Mutating a nanobody against a TACK group sugar phosphate isomerase

Target, sugar phosphate isomerase (possibly a single domain): MKVALQLYTVRDKMARDYLSTLRGVRDVGYRAVEFAGHPFGTVEAGELRDVLKRLGLKPVSAHVGFNLIESQPDMVFCYAKEVGLEYIVSEPDVRAIKSLEDCLKVAEKMEAMGGKAREYGLKFGMHNHAIEFEKKIGGDTVYNILVENTSPSLVFFQPDVYWVFYAGYDPCDVIRSLKGRCDLVHLKDMKDEVSKDMVELGQGVIDMRAVIDACNEAGTEWGIVENDRPTMDSIESVRVALEYLKRNFRVE

Starting nanobody (VHH), numbered sequentially: QVQLAESGGGLVQAGGSLRLSCAASGRIFNNYDMGWFRQAPGKERDFVAGIEGWSGRTYYADSVKGRFTITRDNYKNTLYLQMDSLKPEDTAVYYCKGGRLPGSSTSKDDVWGQGTLVTVSS

All structures and effects on binding were computed, not measured.

Candidate 1 carried N30F/G103Y/D109E, and the modelled interaction got stronger. In CDR1, Asn30 had packed against target Leu68 and hydrogen-bonded to Gln72. Phe30 gave up that bond but lay against Leu68, Gln72 and Met75, a largely nonpolar helical surface suited to an aromatic ring. In CDR3, Tyr103 only grazed target Arg11 and Ala15, while position 109 stayed out of contact. Phe30 was the likeliest contributor, though it was not tested alone. This became the reference.

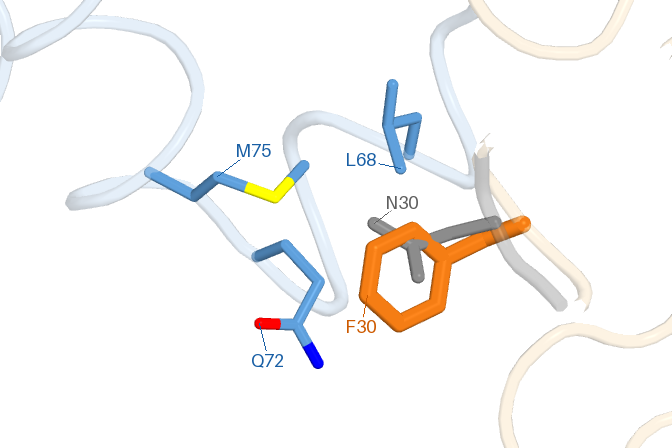
N30F beside target Leu68, Gln72 and Met75, with the old side chain gray, the new one orange and target residues blue. Dashes in these pictures mark polar contacts in a single prediction; the discussion ignores those that don't recur across predictions.

With S55K/Y103K, candidate 2, the modelled interface deteriorated. Ser55 in CDR2 had packed on target Ala36 and shared a backbone hydrogen bond with Gly65. Lys55 instead formed a salt bridge to target Glu91, and Lys103 made no lasting contact. The pose shifted: binder Arg27 paired with target Glu44 and binder Phe29 met target Gly41 and Thr42, but binder Trp54 lost its packing on target Phe40, Gly41 and Leu68. The new contacts apparently could not repay that loss.

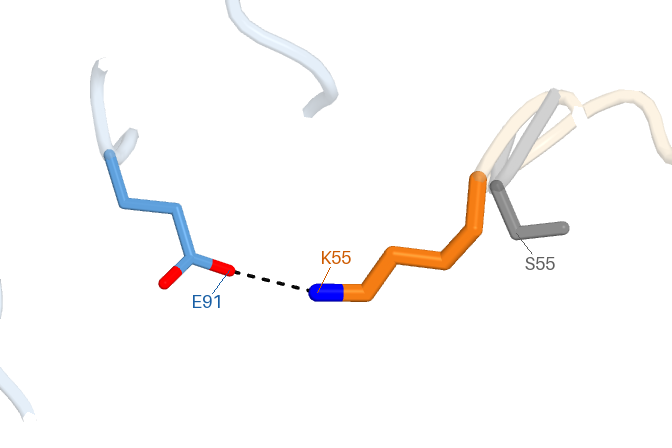
S55K and target Glu91, with the old binder laid onto the new pose.

Candidate 3, E52D, was computed to be unfavorable. The shorter CDR2 acid brushed target Gly37 and His38 rather than Ala36 and Gly37. Binder Leu101 gained target His38, but binder Phe30 and Tyr75 lost their packing on target Met75 and Ser71, respectively. The cost may therefore have been indirect.

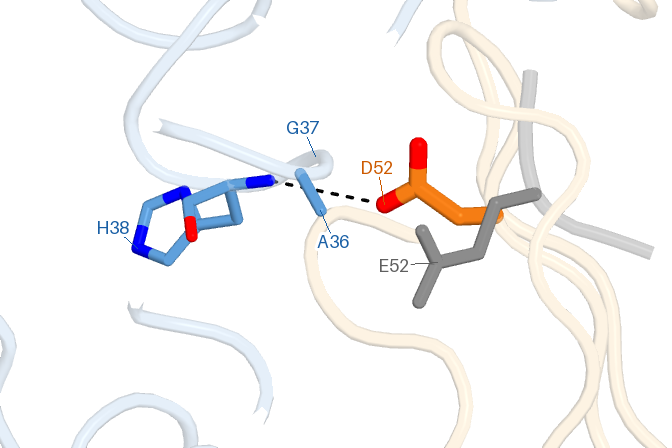
E52D near target Ala36, Gly37 and His38.

S55M, candidate 4, left the modelled interaction essentially unchanged. Met55 packed on target Ala36 and His63, and binder Trp54 gained target Val64, but the serine's backbone bond to target Gly65 was gone. Gain and loss seemed to cancel, and the reference stayed.

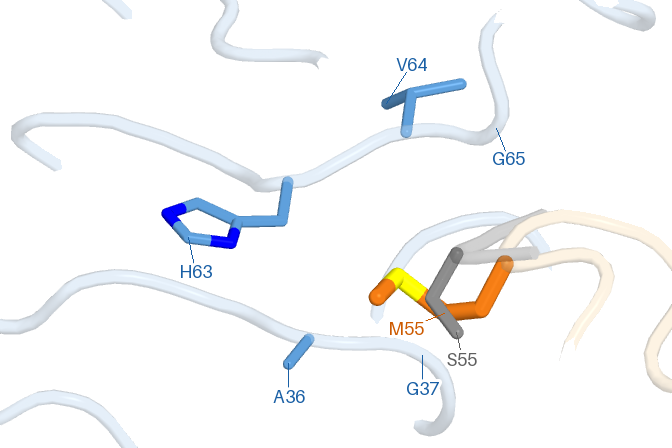
S55M among target Ala36, Gly37, His63, Val64 and Gly65.

Candidate 5 introduced G56N, and the modelled interface deteriorated sharply. Gly56 in CDR2 had only skimmed target Gly65, yet the variant could not be placed with confidence. This turn may need glycine's backbone freedom or lack room for a side chain.

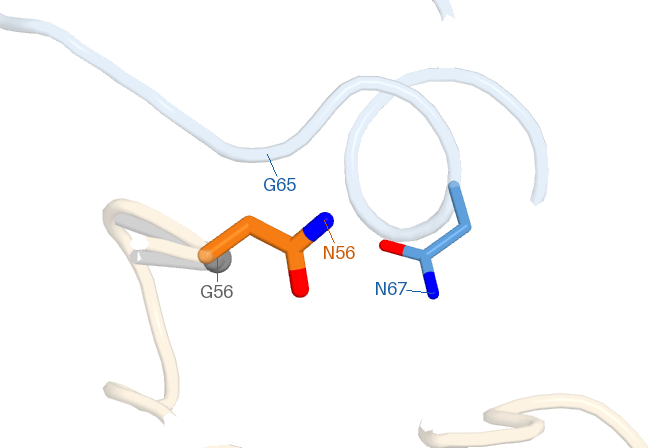
G56N near target Gly65 and Asn67.

Candidate 6, G53L, was computed to be favorable. Gly53 in CDR2 had hardly reached target Leu68, whereas leucine packed against it, plausibly burying more hydrophobic surface. Binder Trp54 also gained a hydrogen bond to the target Gly41 backbone, and binder Tyr103 settled on target Ala15, although binder Ser55 lost its backbone bond to target Gly65. G53L joined the reference.

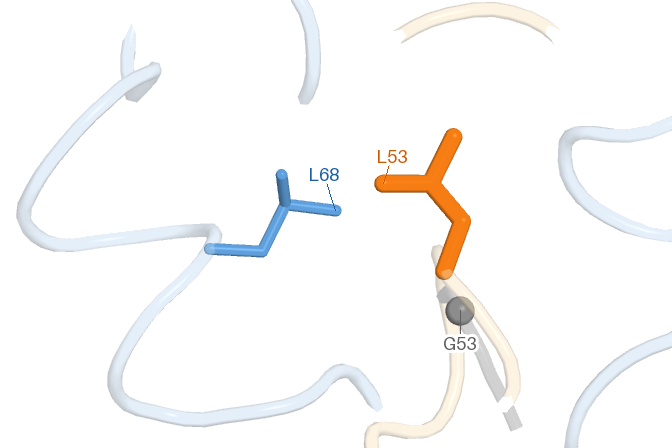
G53L beside target Leu68.

R100P, in candidate 7, made the modelled interaction much weaker. Arg100 in CDR3 had hydrogen-bonded to the backbone of target Thr42. Proline, which has no hydrogen-bond donor and restricts the loop, made no lasting contact, and either property could have mattered. Binder Ser55 regained target Ala36 and Gly65, which did not compensate.

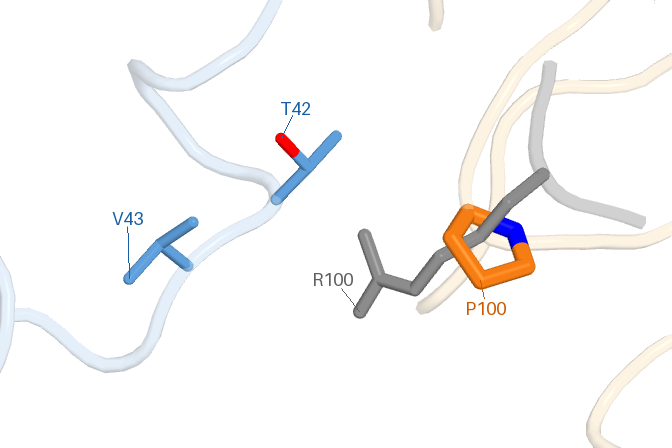
R100P near target Thr42 and Val43.

Candidate 8 combined L101R/P102I/S107E, and the modelled interface deteriorated. None of these CDR3 positions held a steady contact before or after. Binder Tyr103 slipped off target Ala15, perhaps reflecting a changed loop shape, but the contacts explained little.

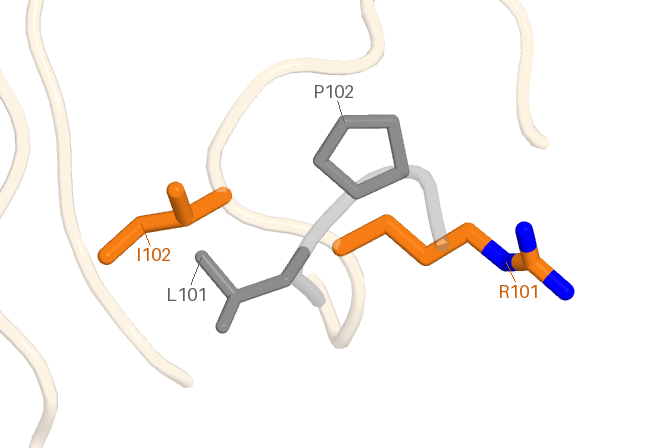
L101R/P102I, with no target residue close enough to be drawn.

For candidate 9, F30H/D33N, the computed effect was strongly unfavorable. No reliable pose emerged. Phe30 had rested on target Leu68 and Gln72, while binder Asp33, also in CDR1, had no steady partner. A smaller, more polar ring probably suited that surface less well, though the two mutations were not separated.

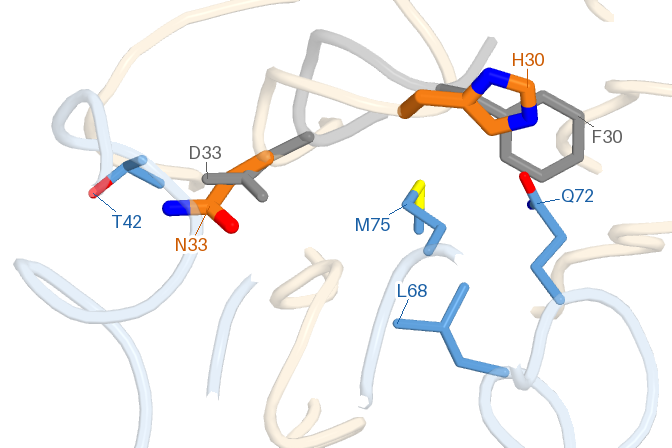
F30H/D33N with target Thr42, Leu68, Gln72 and Met75.

The modelled interaction got weaker with candidate 10, R57M/L101R. Met57 in CDR2 packed on target Tyr8, as the arginine had. Arg101, at a previously idle position, packed on target His38 and hydrogen-bonded to both His38 and the Ala15 backbone, while binder Tyr103 lost target Ala15. The added bonds brought no net benefit, possibly because polar groups must shed water to form them.

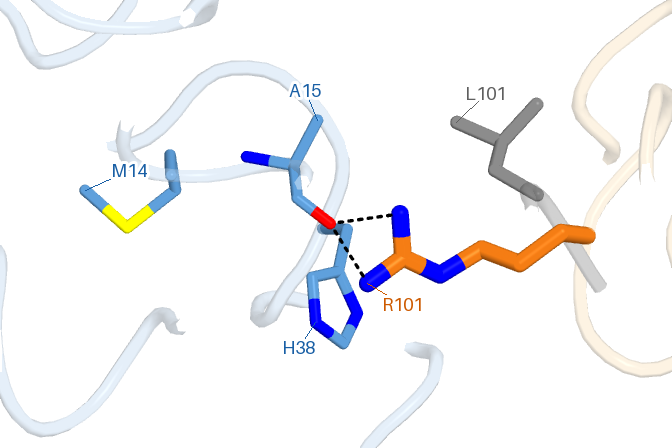
L101R near target Met14, Ala15 and His38.

Candidate 11, R57M/L101R/P102I, was computed to be unfavorable. Met57 now packed on target Ala36 as well as Tyr8, but Arg101 merely grazed target Ala15 and His38, Ile102 found no partner, and binder Tyr103 again left target Ala15. All three candidates containing Arg101 had fallen short, although each carried other mutations.

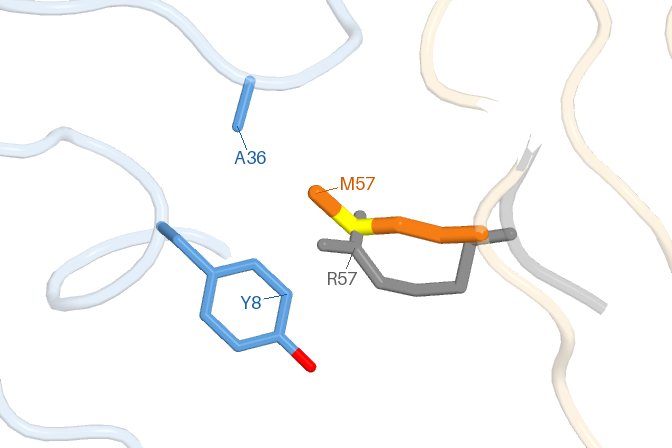
R57M beside target Tyr8 and Ala36.

In candidate 12, R57N/Y103F, the modelled interface deteriorated. Phe103 kept the tyrosine's packing on target Ala15, but the short Asn57 scarcely reached target Tyr8 and Ala36. Binder Ser55 recovered target Ala36 and Gly65, and binder Arg100 gained target His38, while binder Trp54 lost its bond to target Gly41. The looser hold at positions 54 and 57 may have outweighed the gains.

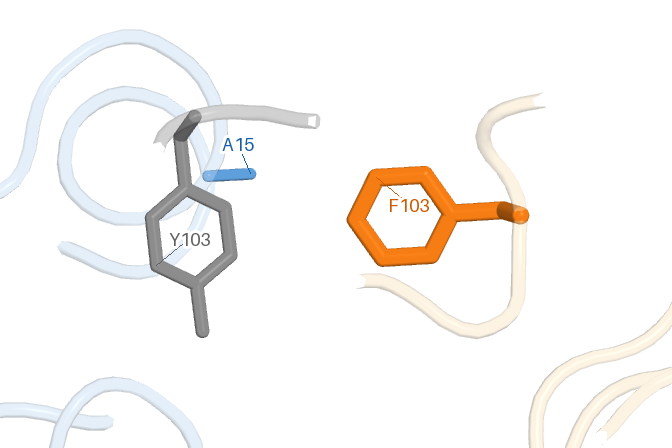
Y103F and target Ala15, with the old binder laid onto the new pose.

With W54Y, candidate 13, the modelled interaction got far weaker. Trp54 in CDR2 had packed among target Phe40, Gly41, Leu68, Met75, Val76 and Tyr79, hydrogen-bonding to the Gly41 backbone and, through its own backbone, to Gly65. The tyrosine variant had no dependable pose. A single ring presumably could neither fill this hydrophobic pocket nor place a donor where the indole NH sat.

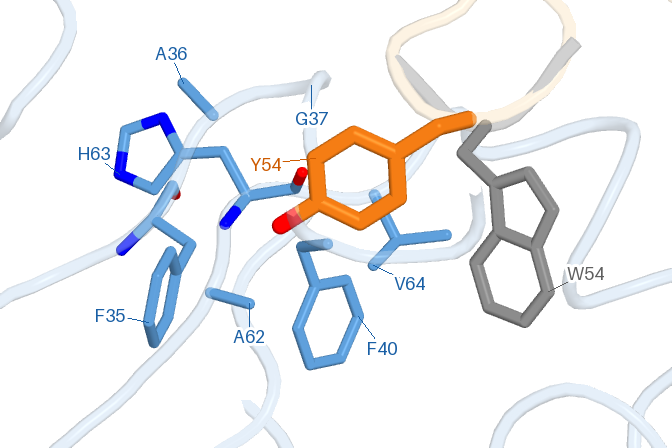
W54Y laid onto the earlier design's pose, near target Phe35, Ala36, Gly37, Phe40, His63 and Val64.

Candidate 14 carried S55M/Y103I, and the modelled interface improved. Ser55 had only brushed target Gly37 and the His63 to Gly65 stretch, whereas Met55 packed on Ala36 and His63, and binder Trp54 gained target Val64. Ile103 gave up target Ala15, so that contact was dispensable. S55M had been neutral earlier, but the serine now had no backbone bond to lose, which might explain the difference. An effect of Y103I could not be excluded, and both mutations entered the reference.

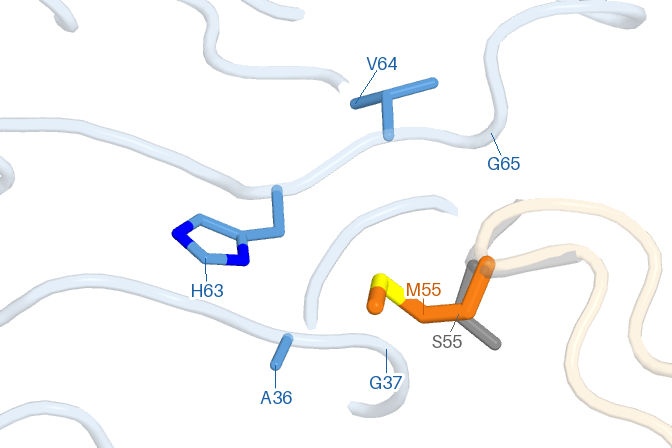
S55M with target Ala36, Gly37, His63, Val64 and Gly65.

N31R/D33N/E52D, candidate 15, weakened the modelled interaction. All three positions went from no steady contact to glancing ones: Arg31 with target Gly41, Thr42 and Glu44, Asn33 with Thr42, and Asp52 with Gly37. Binder Phe30, Arg57 and Arg100 gained contacts with target Met75, Tyr8 and His38, respectively, but binder Trp54 lost its bond to target Gly41. E52D had been unfavorable alone and may have contributed again.

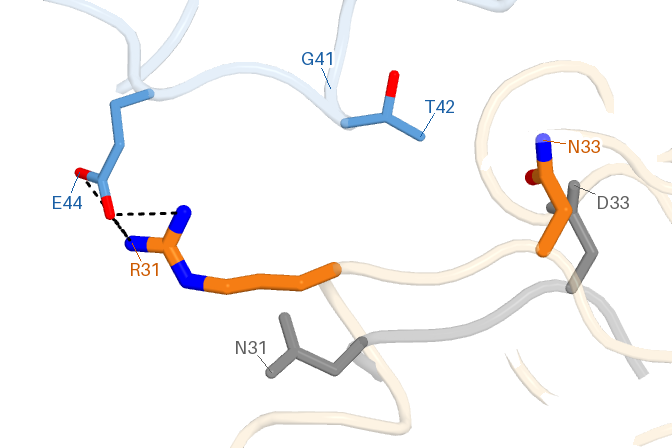
N31R/D33N near target Gly41, Thr42 and Glu44.

Candidate 16, F30H/P102I/I103Y, was computed to be very unfavorable. His30 only skimmed target Gly41 and Met75, abandoning the phenylalanine's packing on Leu68 and Gln72, while positions 102 and 103 stayed out of contact. Binder Leu53 lost target Leu68, and framework Asn74 lost its hydrogen bond to target Ser71. Binder Leu101 moved from target His38 to Ala15, with binder Arg100 taking up His38. As in candidate 9, suspicion fell on His30 without isolating it.

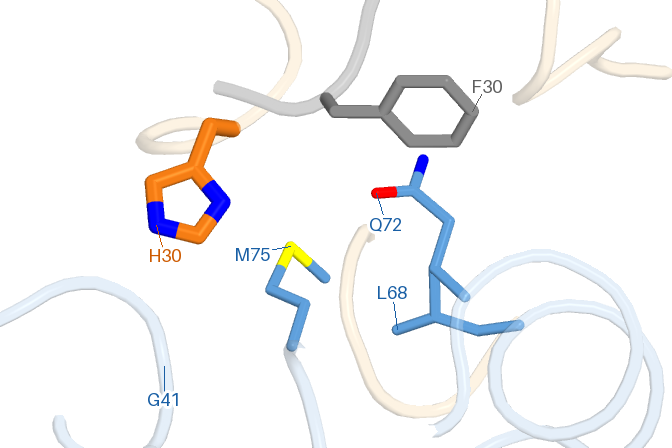
F30H with target Gly41, Leu68, Gln72 and Met75.

Candidate 17 introduced W54V/M55N/L101D, and the modelled interface deteriorated severely. No trustworthy pose remained. The mutations replaced the pocket-filling tryptophan, the methionine lying on target Ala36 and His63, and the leucine on target His38. Given the W54Y result, the much smaller valine was probably damaging enough by itself.

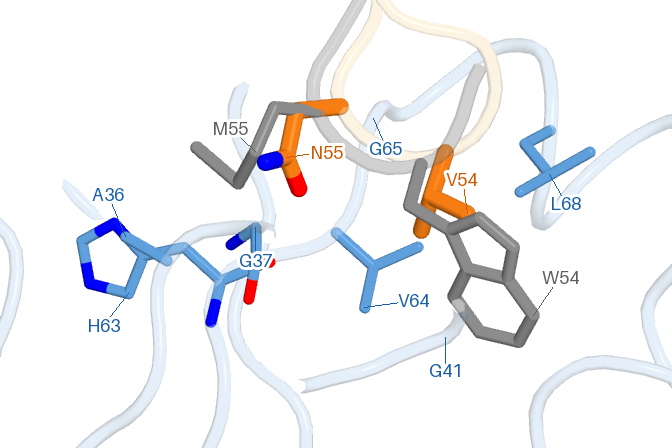
W54V/M55N laid onto the earlier design's pose, near target Ala36, Gly41, His63, Gly65 and Leu68.

The best design overall was candidate 14, which differed from the start by N30F/G53L/S55M/G103I/D109E. Its modelled interaction was far stronger than the starting one, and its interface was predicted with confidence.

Final sequence: QVQLAESGGGLVQAGGSLRLSCAASGRIFFNYDMGWFRQAPGKERDFVAGIELWMGRTYYADSVKGRFTITRDNYKNTLYLQMDSLKPEDTAVYYCKGGRLPISSTSKEDVWGQGTLVTVSS

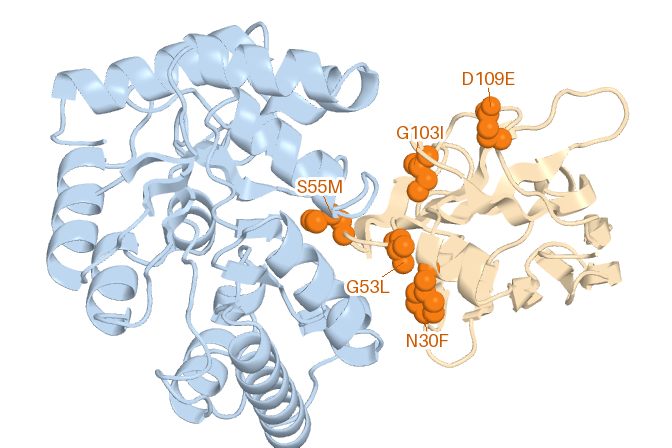
The final complex, with the target pale blue, the binder pale orange and side chains that differ from the start as orange spheres.

For this target, the predictions favored an interface built on CDR2, with binder Trp54 filling the pocket lined by target Phe40, Val64, Leu68, Met75, Val76 and Tyr79 and bonding to the Gly41 and Gly65 backbones. Around it they favored nonpolar side chains: binder Phe30 and Leu53 against target Leu68, and binder Met55 against target Ala36 and His63. Binder Arg57 on target Tyr8, binder Leu101 on target His38, and framework Asn74 and Tyr75 on target Ser71 completed the interface.

The predictions also favored keeping binder Glu52, Gly56 and Arg100, each of which fared worse with the one substitution tried alone. They argued against smaller residues at binder position 54 and, less conclusively, against His30, Lys55, Arg101 or replacing Arg57. New salt bridges or hydrogen bonds at the margins did not make up for disturbed packing around the tryptophan.